Engineer: The target is Anti-restriction nuclease.

Target sequence: MIIDSQSVVQYTIKIDILEELYKFLPNLYYSIVNELVEELHLENNDFLIGTYKDLSKAGYFYVIPAPGKSIDDVLKTIMIYVHDYEIEDYFE

Starting antibody Fv, with heavy (HC) and light (LC) chains each numbered sequentially: VH: EVQLVESGGGLVQPGGSLRLSCAASGFTLPPRQMHWVRQSPGKGLEWVARILVGSGGTRYADSVKGRFTISADTSKNTAYLQMNSLRAEDTAIYYCSRLTISYGLALPYWGQGTLVTVSS VL: DIQMTQSPILLSASVGDRVTITCRASQDIGNDLAWYQQRTNGSPRLLIYSASSLASGVPSRFSGSRSGTDFTLTISSLQPEDEADYYCQQNFGYPWTFGAGTKVEIK

Analyst: All structures and binding outcomes discussed here are computed predictions, not measurements.

Engineer: What does LC Asp32 to Leu, in CDR-L1, do?

Analyst: It is predicted to be neutral, so the starting design remains our template. Leu gives up a hydrogen bond to target Ser31 and only grazes that area. New packing by HC Leu105 against target Leu28 and Ile32 may offset the loss.

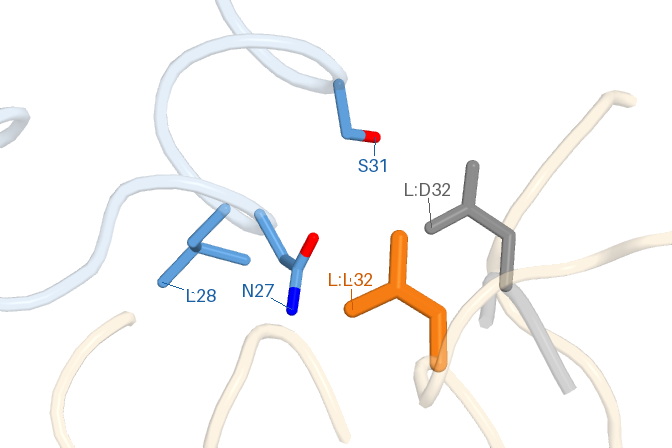
LC Asp32 to Leu, with the old side chain gray, the new one orange, and target Asn27, Leu28 and Ser31 blue. Each close-up shows one of several predicted models, with close polar atoms joined by dashes; the discussion ignores those that don't recur across predictions.

Engineer: And HC Gln33 to Tyr in CDR-H1, with LC Tyr94 to His in CDR-L3?

Analyst: That mutant is far inferior by the score. In the template, LC Tyr94 packs against and hydrogen-bonds to target Glu35, while HC Gln33 makes only glancing contact. The mutant has no reliable pose to explain the drop.

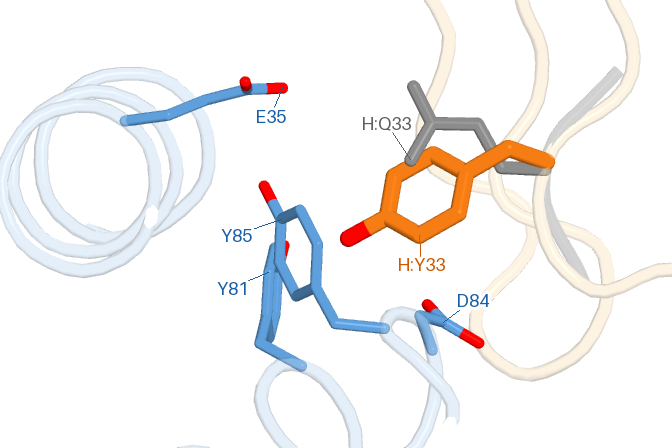
HC Gln33 to Tyr, laid onto the template's pose near target Glu35, Asp84 and Tyr85.

Engineer: What if LC Tyr94 to His comes with HC Gly104 to Thr, in CDR-H3?

Analyst: Predicted affinity falls, and the pose is again uncertain. HC Gly104 only skims target Leu28. Both mutants remove the tyrosine at target Glu35, a plausible cause, though neither isolates it.

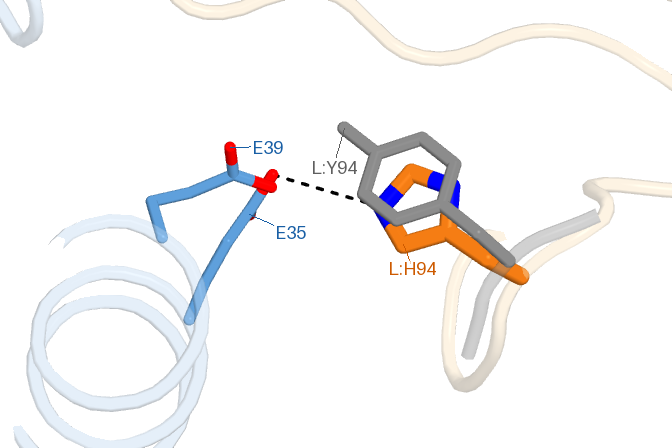
LC Tyr94 to His, beside target Glu35 and Glu39.

Engineer: How about HC Gly54 to His in CDR-H2, with HC Ile101 to Phe in CDR-H3?

Analyst: The pair is predicted to diminish binding sharply, with no dependable pose. The HC Gly54 backbone normally bonds to target Asp84, and HC Ile101 sits among target Leu28, Ile32, Tyr85, Ile87 and Tyr90. A phenyl ring may be too bulky for that hydrophobic patch.

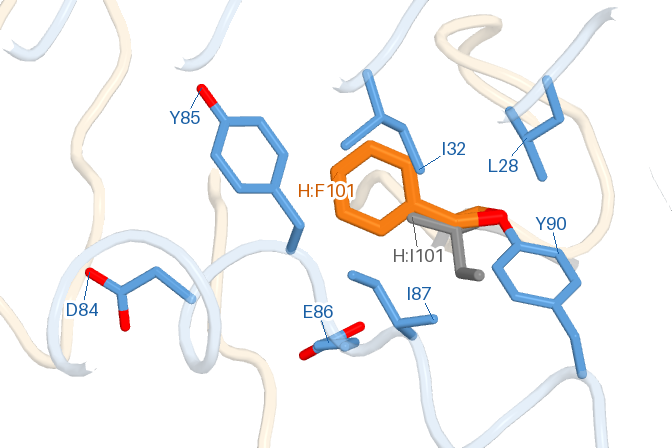
HC Ile101 to Phe, among target Leu28, Ile32, Tyr85, Ile87 and Tyr90.

Engineer: What about HC Arg32 to Gly in CDR-H1, with LC Gly30 to Arg in CDR-L1?

Analyst: This is predicted to boost binding and becomes the template. HC position 32 trades its salt bridge with target Asp84 and its contacts with target His83 and Glu86 for a backbone hydrogen bond to Asp84. HC Pro31 takes over packing against the other two. LC Arg30 hydrogen-bonds to target Ser31, where Gly had no stable contact. Either substitution could account for the gain.

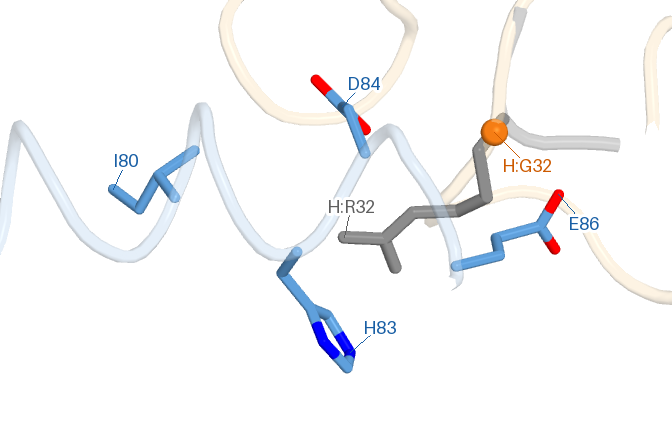
HC Arg32 to Gly, near target His83, Asp84 and Glu86.

Engineer: Suppose we combine HC Leu52 to Gln, HC Gly54 to Asp, HC Arg98 to Phe and LC Arg30 to Leu?

Analyst: Predicted affinity falls steeply. Without a trustworthy pose, I can only suspect charge. Phe cannot keep the CDR-H3 salt bridge to target Glu86, and Asp puts an acid beside target Asp84. The mutant also replaces a leucine packed against target Tyr81 and the arginine bonded to target Ser31.

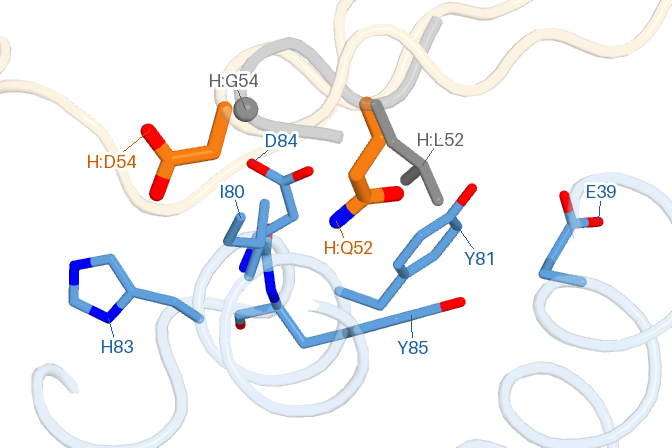
HC Leu52 to Gln and HC Gly54 to Asp, laid onto the template's pose near target Glu39, Tyr81 and Asp84.

Engineer: How does LC Asp32 to Leu fare on the present template?

Analyst: Here it is superior by the score and is carried forward. Leu exchanges the hydrogen bond to target Ser31 for hydrophobic packing against target Leu28, joined by HC Leu105. LC Arg30 gains a hydrogen bond to target Asn27. The same substitution was neutral earlier, so its value appears to depend on one or both substitutions adopted since.

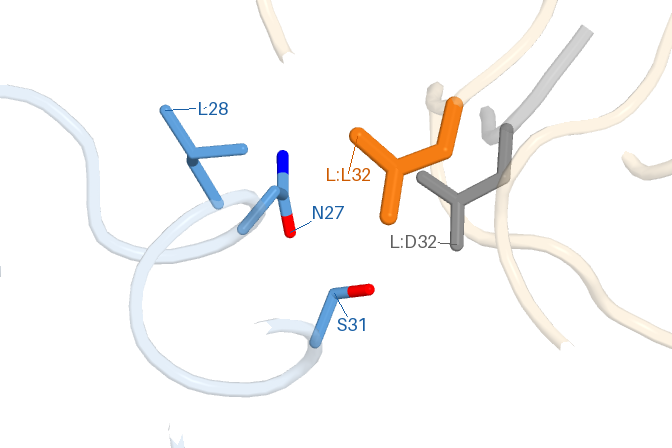
LC Asp32 to Leu, beside target Asn27, Leu28 and Ser31.

Engineer: And HC Leu52 to Tyr with HC Gly54 to Ser, both in CDR-H2?

Analyst: They are predicted to be deleterious. Tyr keeps Leu's packing against target Glu39 and Asp84 and adds hydrogen bonds to target Glu35 and Tyr85, while Ser adds one to target Asp84. These richer contacts do not explain the decline.

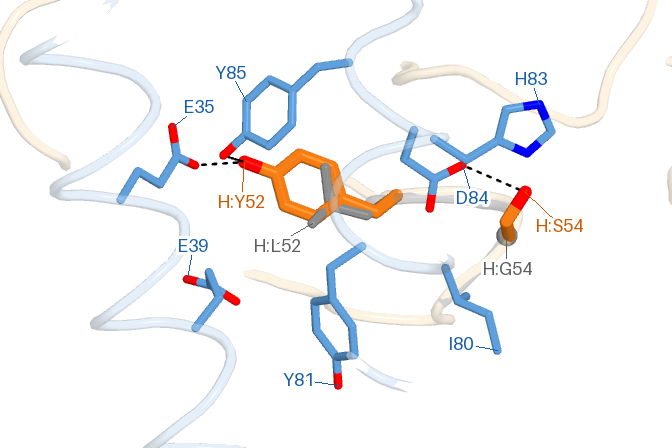
HC Leu52 to Tyr and HC Gly54 to Ser, near target Glu35, Glu39, Asp84 and Tyr85.

Engineer: In CDR-H3, what about HC Ile101 to Val with HC Leu105 to Gly?

Analyst: Predicted affinity rises, giving a new template. Val still meets target Leu28 and Ile87, though not Tyr90 in this model, and Gly largely surrenders Leu's packing against target Leu28 and Ile32. Meanwhile HC Leu52 reaches target Tyr85, and LC Leu32 reaches target Asn27. A slimmer loop may let its neighbours settle closer.

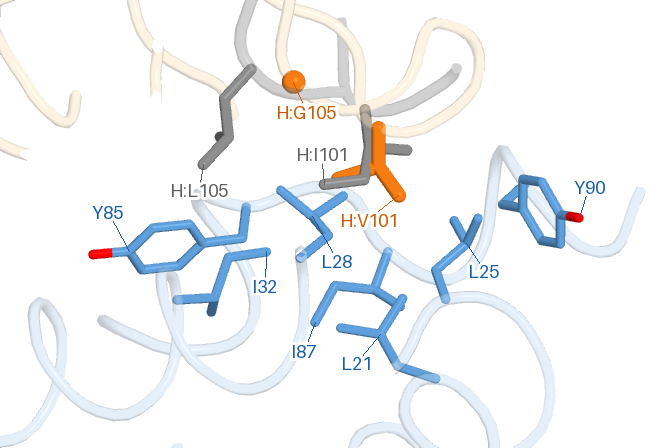
HC Ile101 to Val and HC Leu105 to Gly, facing target Leu28, Ile32, Ile87 and Tyr90.

Engineer: What follows from HC Leu52 to Lys with LC Tyr94 to Asn?

Analyst: The mutant is inferior by the score. Lys adds salt bridges to target Glu35 and Glu39, and Asn hydrogen-bonds to target Glu35. However, the tyrosine's packing there disappears, as does that of LC Phe92 against target Tyr30. Lost aromatic packing may outweigh the polar gains.

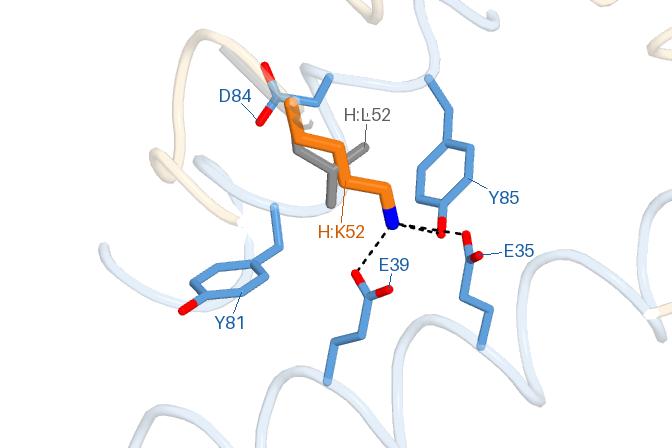
HC Leu52 to Lys, near target Glu35, Glu39, Asp84 and Tyr85.

Engineer: And HC Leu29 to Lys, HC Leu52 to Gly, HC Gly54 to His and HC Leu99 to Thr together?

Analyst: The set is predicted to be beneficial, and all four enter the template. In CDR-H1, Lys forms salt bridges with target Asp89 and Glu92, where Leu had no lasting contact, so positive charge seems to suit this acidic stretch. His adds packing against target His83 and Asp84. HC Gly52 sheds Leu's packing, but HC Gln33 now rests against target Asp84 and Tyr85. HC position 99 stays marginal. No single substitution can take the credit.

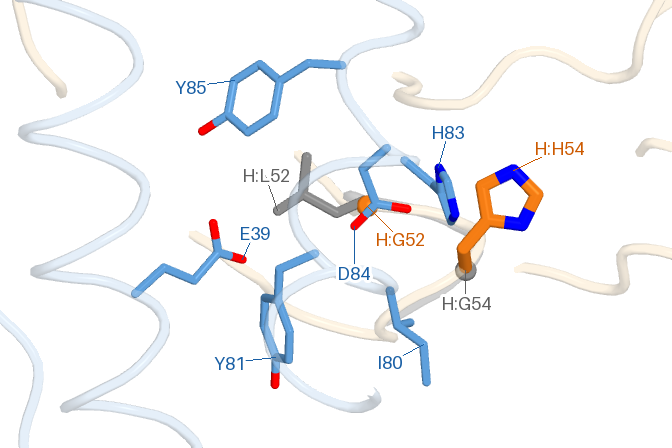
HC Gly54 to His and HC Leu52 to Gly, near target Glu39, His83, Asp84 and Tyr85.

Engineer: What about HC Pro31 to Ala in CDR-H1, with HC Gly57 to Ser in CDR-H2?

Analyst: Predicted affinity holds level, and the template stands. Ala, like Pro, hardly reaches target Glu86. Ser turns Gly's faint contacts into a hydrogen bond to target Glu43 and packing against target Tyr81, without evident benefit.

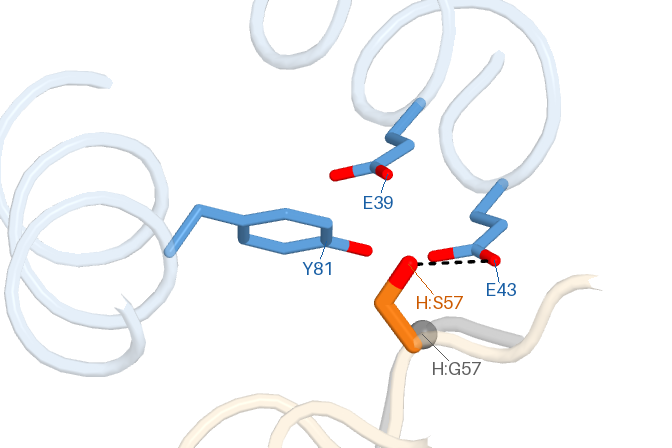
HC Gly57 to Ser, beside target Glu39, Glu43 and Tyr81.

Engineer: And HC Pro30 to Asn with HC Gly57 to Glu, in the same loops?

Analyst: That is predicted to diminish binding greatly. HC position 30 stays peripheral, but Glu presses against target Glu39 and Glu43, with its charge close to the latter. HC Gln33 also loses target Tyr85. Repulsion is a likely cause, given that uncharged Ser is tolerated there.

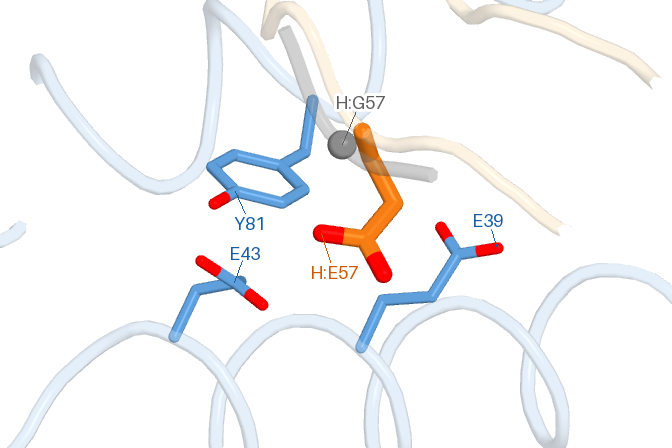
HC Gly57 to Glu, beside target Glu39, Glu43 and Tyr81.

Engineer: Within CDR-H2, how do HC Gly52 to Pro and HC Ser55 to Thr fare?

Analyst: They are predicted to be strongly deleterious. Pro gains packing against target Asp84. Thr keeps Ser's packing against target Ile80 and Tyr81 but loses the side-chain hydrogen bond to target Asp84. Nearby, HC Gln33 and His54 each lose some packing, although new polar contacts appear. A rigid ring or an extra methyl group may distort this closely fitted loop.

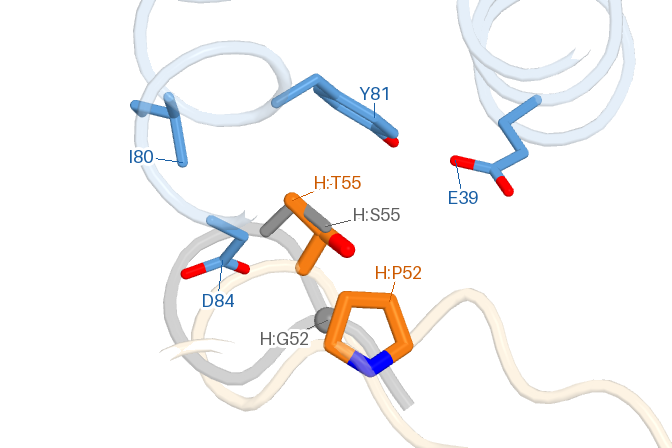
HC Ser55 to Thr and HC Gly52 to Pro, near target Ile80, Tyr81 and Asp84.

Engineer: What does HC Pro31 to Asp do alone?

Analyst: Predicted affinity falls, even though Asp gains packing and a hydrogen bond with target His83. Pro lies at the edge of target Glu86, so an added negative charge may be unwelcome, but the contacts themselves show no cause.

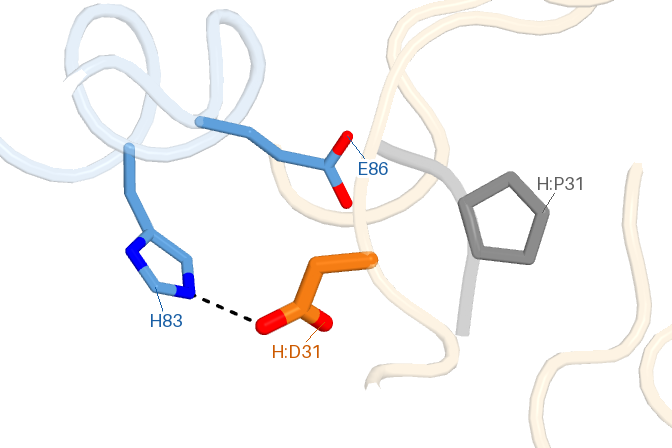
HC Pro31 to Asp, beside target His83 and Glu86.

Engineer: What about HC Pro31 to Tyr, HC Ser55 to Ile, LC Leu32 to Ile and LC Phe92 to Tyr?

Analyst: By the score, this mutant is far inferior, and it cannot be placed reliably. Ile lacks the hydroxyl that HC Ser55 offers target Asp84, and branching at LC position 32 could disturb packing against target Asn27 and Leu28. With four substitutions, both ideas remain guesses.

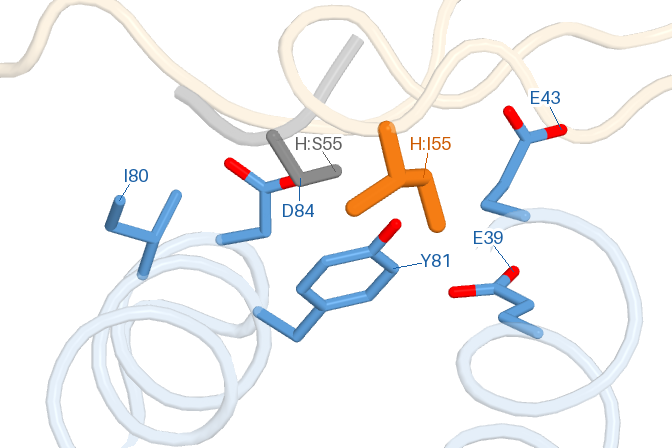
HC Ser55 to Ile, near target Ile80, Tyr81 and Asp84.

Engineer: And HC Thr58 to Ser in CDR-H2, with LC Phe92 to Tyr in CDR-L3?

Analyst: The pair is predicted to be neutral and is not adopted. Ser makes backbone hydrogen bonds to target Glu39 and Glu43, which Thr only brushes. Tyr keeps Phe's backbone bond to target Ser31 and adds packing against target Tyr30. The extra contacts bring no apparent gain.

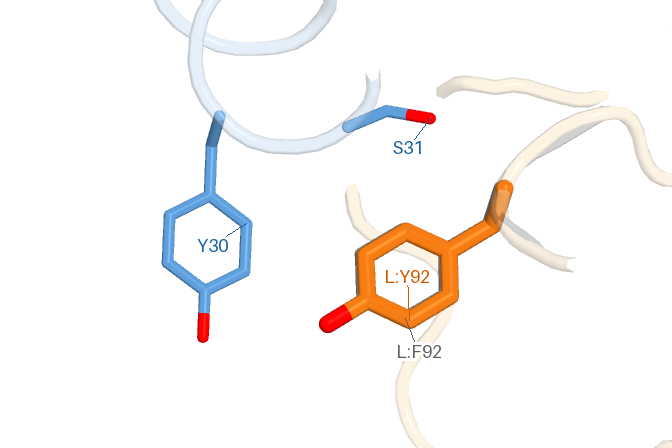
LC Phe92 to Tyr, beside target Tyr30 and Ser31.

Engineer: What happens with the reversion HC His54 to Gly?

Analyst: Predicted affinity is about unchanged, so the template keeps His. Gly loses the packing against target His83 and Asp84, and HC Val53 loses its backbone bond to the latter, but Gly's own backbone bond persists. The earlier four-substitution gain therefore probably owes little to His.

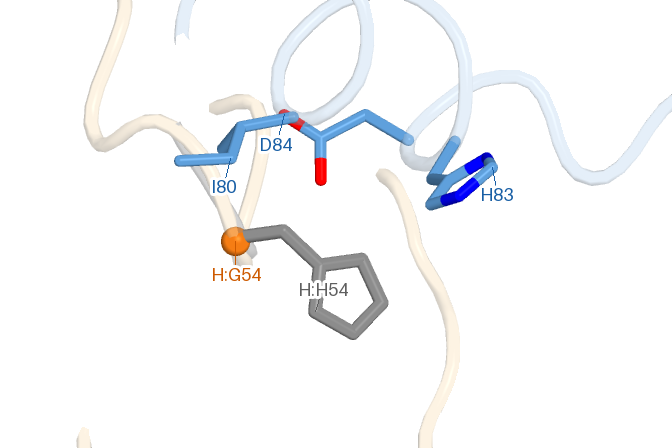
HC His54 to Gly, near target Ile80, His83 and Asp84.

Engineer: Which design is best overall?

Analyst: The current template, which is far superior to the start by the score and has a confidently predicted interface. It carries HC Lys29, Gly32, Gly52, His54, Thr99, Val101 and Gly105, plus LC Arg30 and Leu32.

Its sequence: VH: EVQLVESGGGLVQPGGSLRLSCAASGFTKPPGQMHWVRQSPGKGLEWVARIGVHSGGTRYADSVKGRFTISADTSKNTAYLQMNSLRAEDTAIYYCSRTTVSYGGALPYWGQGTLVTVSS VL: DIQMTQSPILLSASVGDRVTITCRASQDIRNLLAWYQQRTNGSPRLLIYSASSLASGVPSRFSGSRSGTDFTLTISSLQPEDEADYYCQQNFGYPWTFGAGTKVEIK

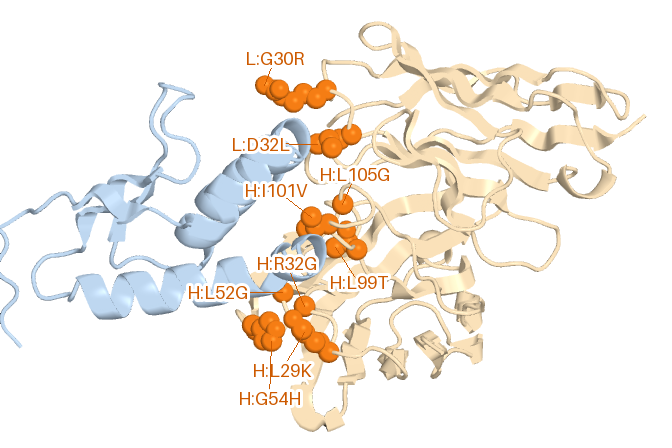
The whole final complex, with the target pale blue, the binder pale orange and side chains that differ from the start as orange spheres.

Engineer: What does this target want from a binder?

Analyst: The predictions favor positive charges placed against its acids: HC Lys29 at target Asp89 and Glu92, HC Arg50 at target Glu39, HC Arg59 at target Glu38, and HC Arg98 at target Glu86. Target Asp84 is held instead by the backbone of HC positions 53 to 55 and the hydroxyl of HC Ser55, with either Gly or His at HC position 54.

They also favor modest aliphatic side chains, HC Val101 and LC Leu32, around target Leu28, hydrogen bonds from LC Arg30 and Asn31 to target Asn27, and probably the aromatic LC Tyr94 at target Glu35. Gly appears to suit HC positions 32, 52 and 105, though each arrives with other substitutions.

They argue against acids at HC positions 31 and 57. More tentatively, since the evidence comes from combinations, they disfavor branched side chains at HC position 55 and an aromatic ring at HC position 101. Extra hydrogen bonds or salt bridges alone are a poor guide to predicted affinity.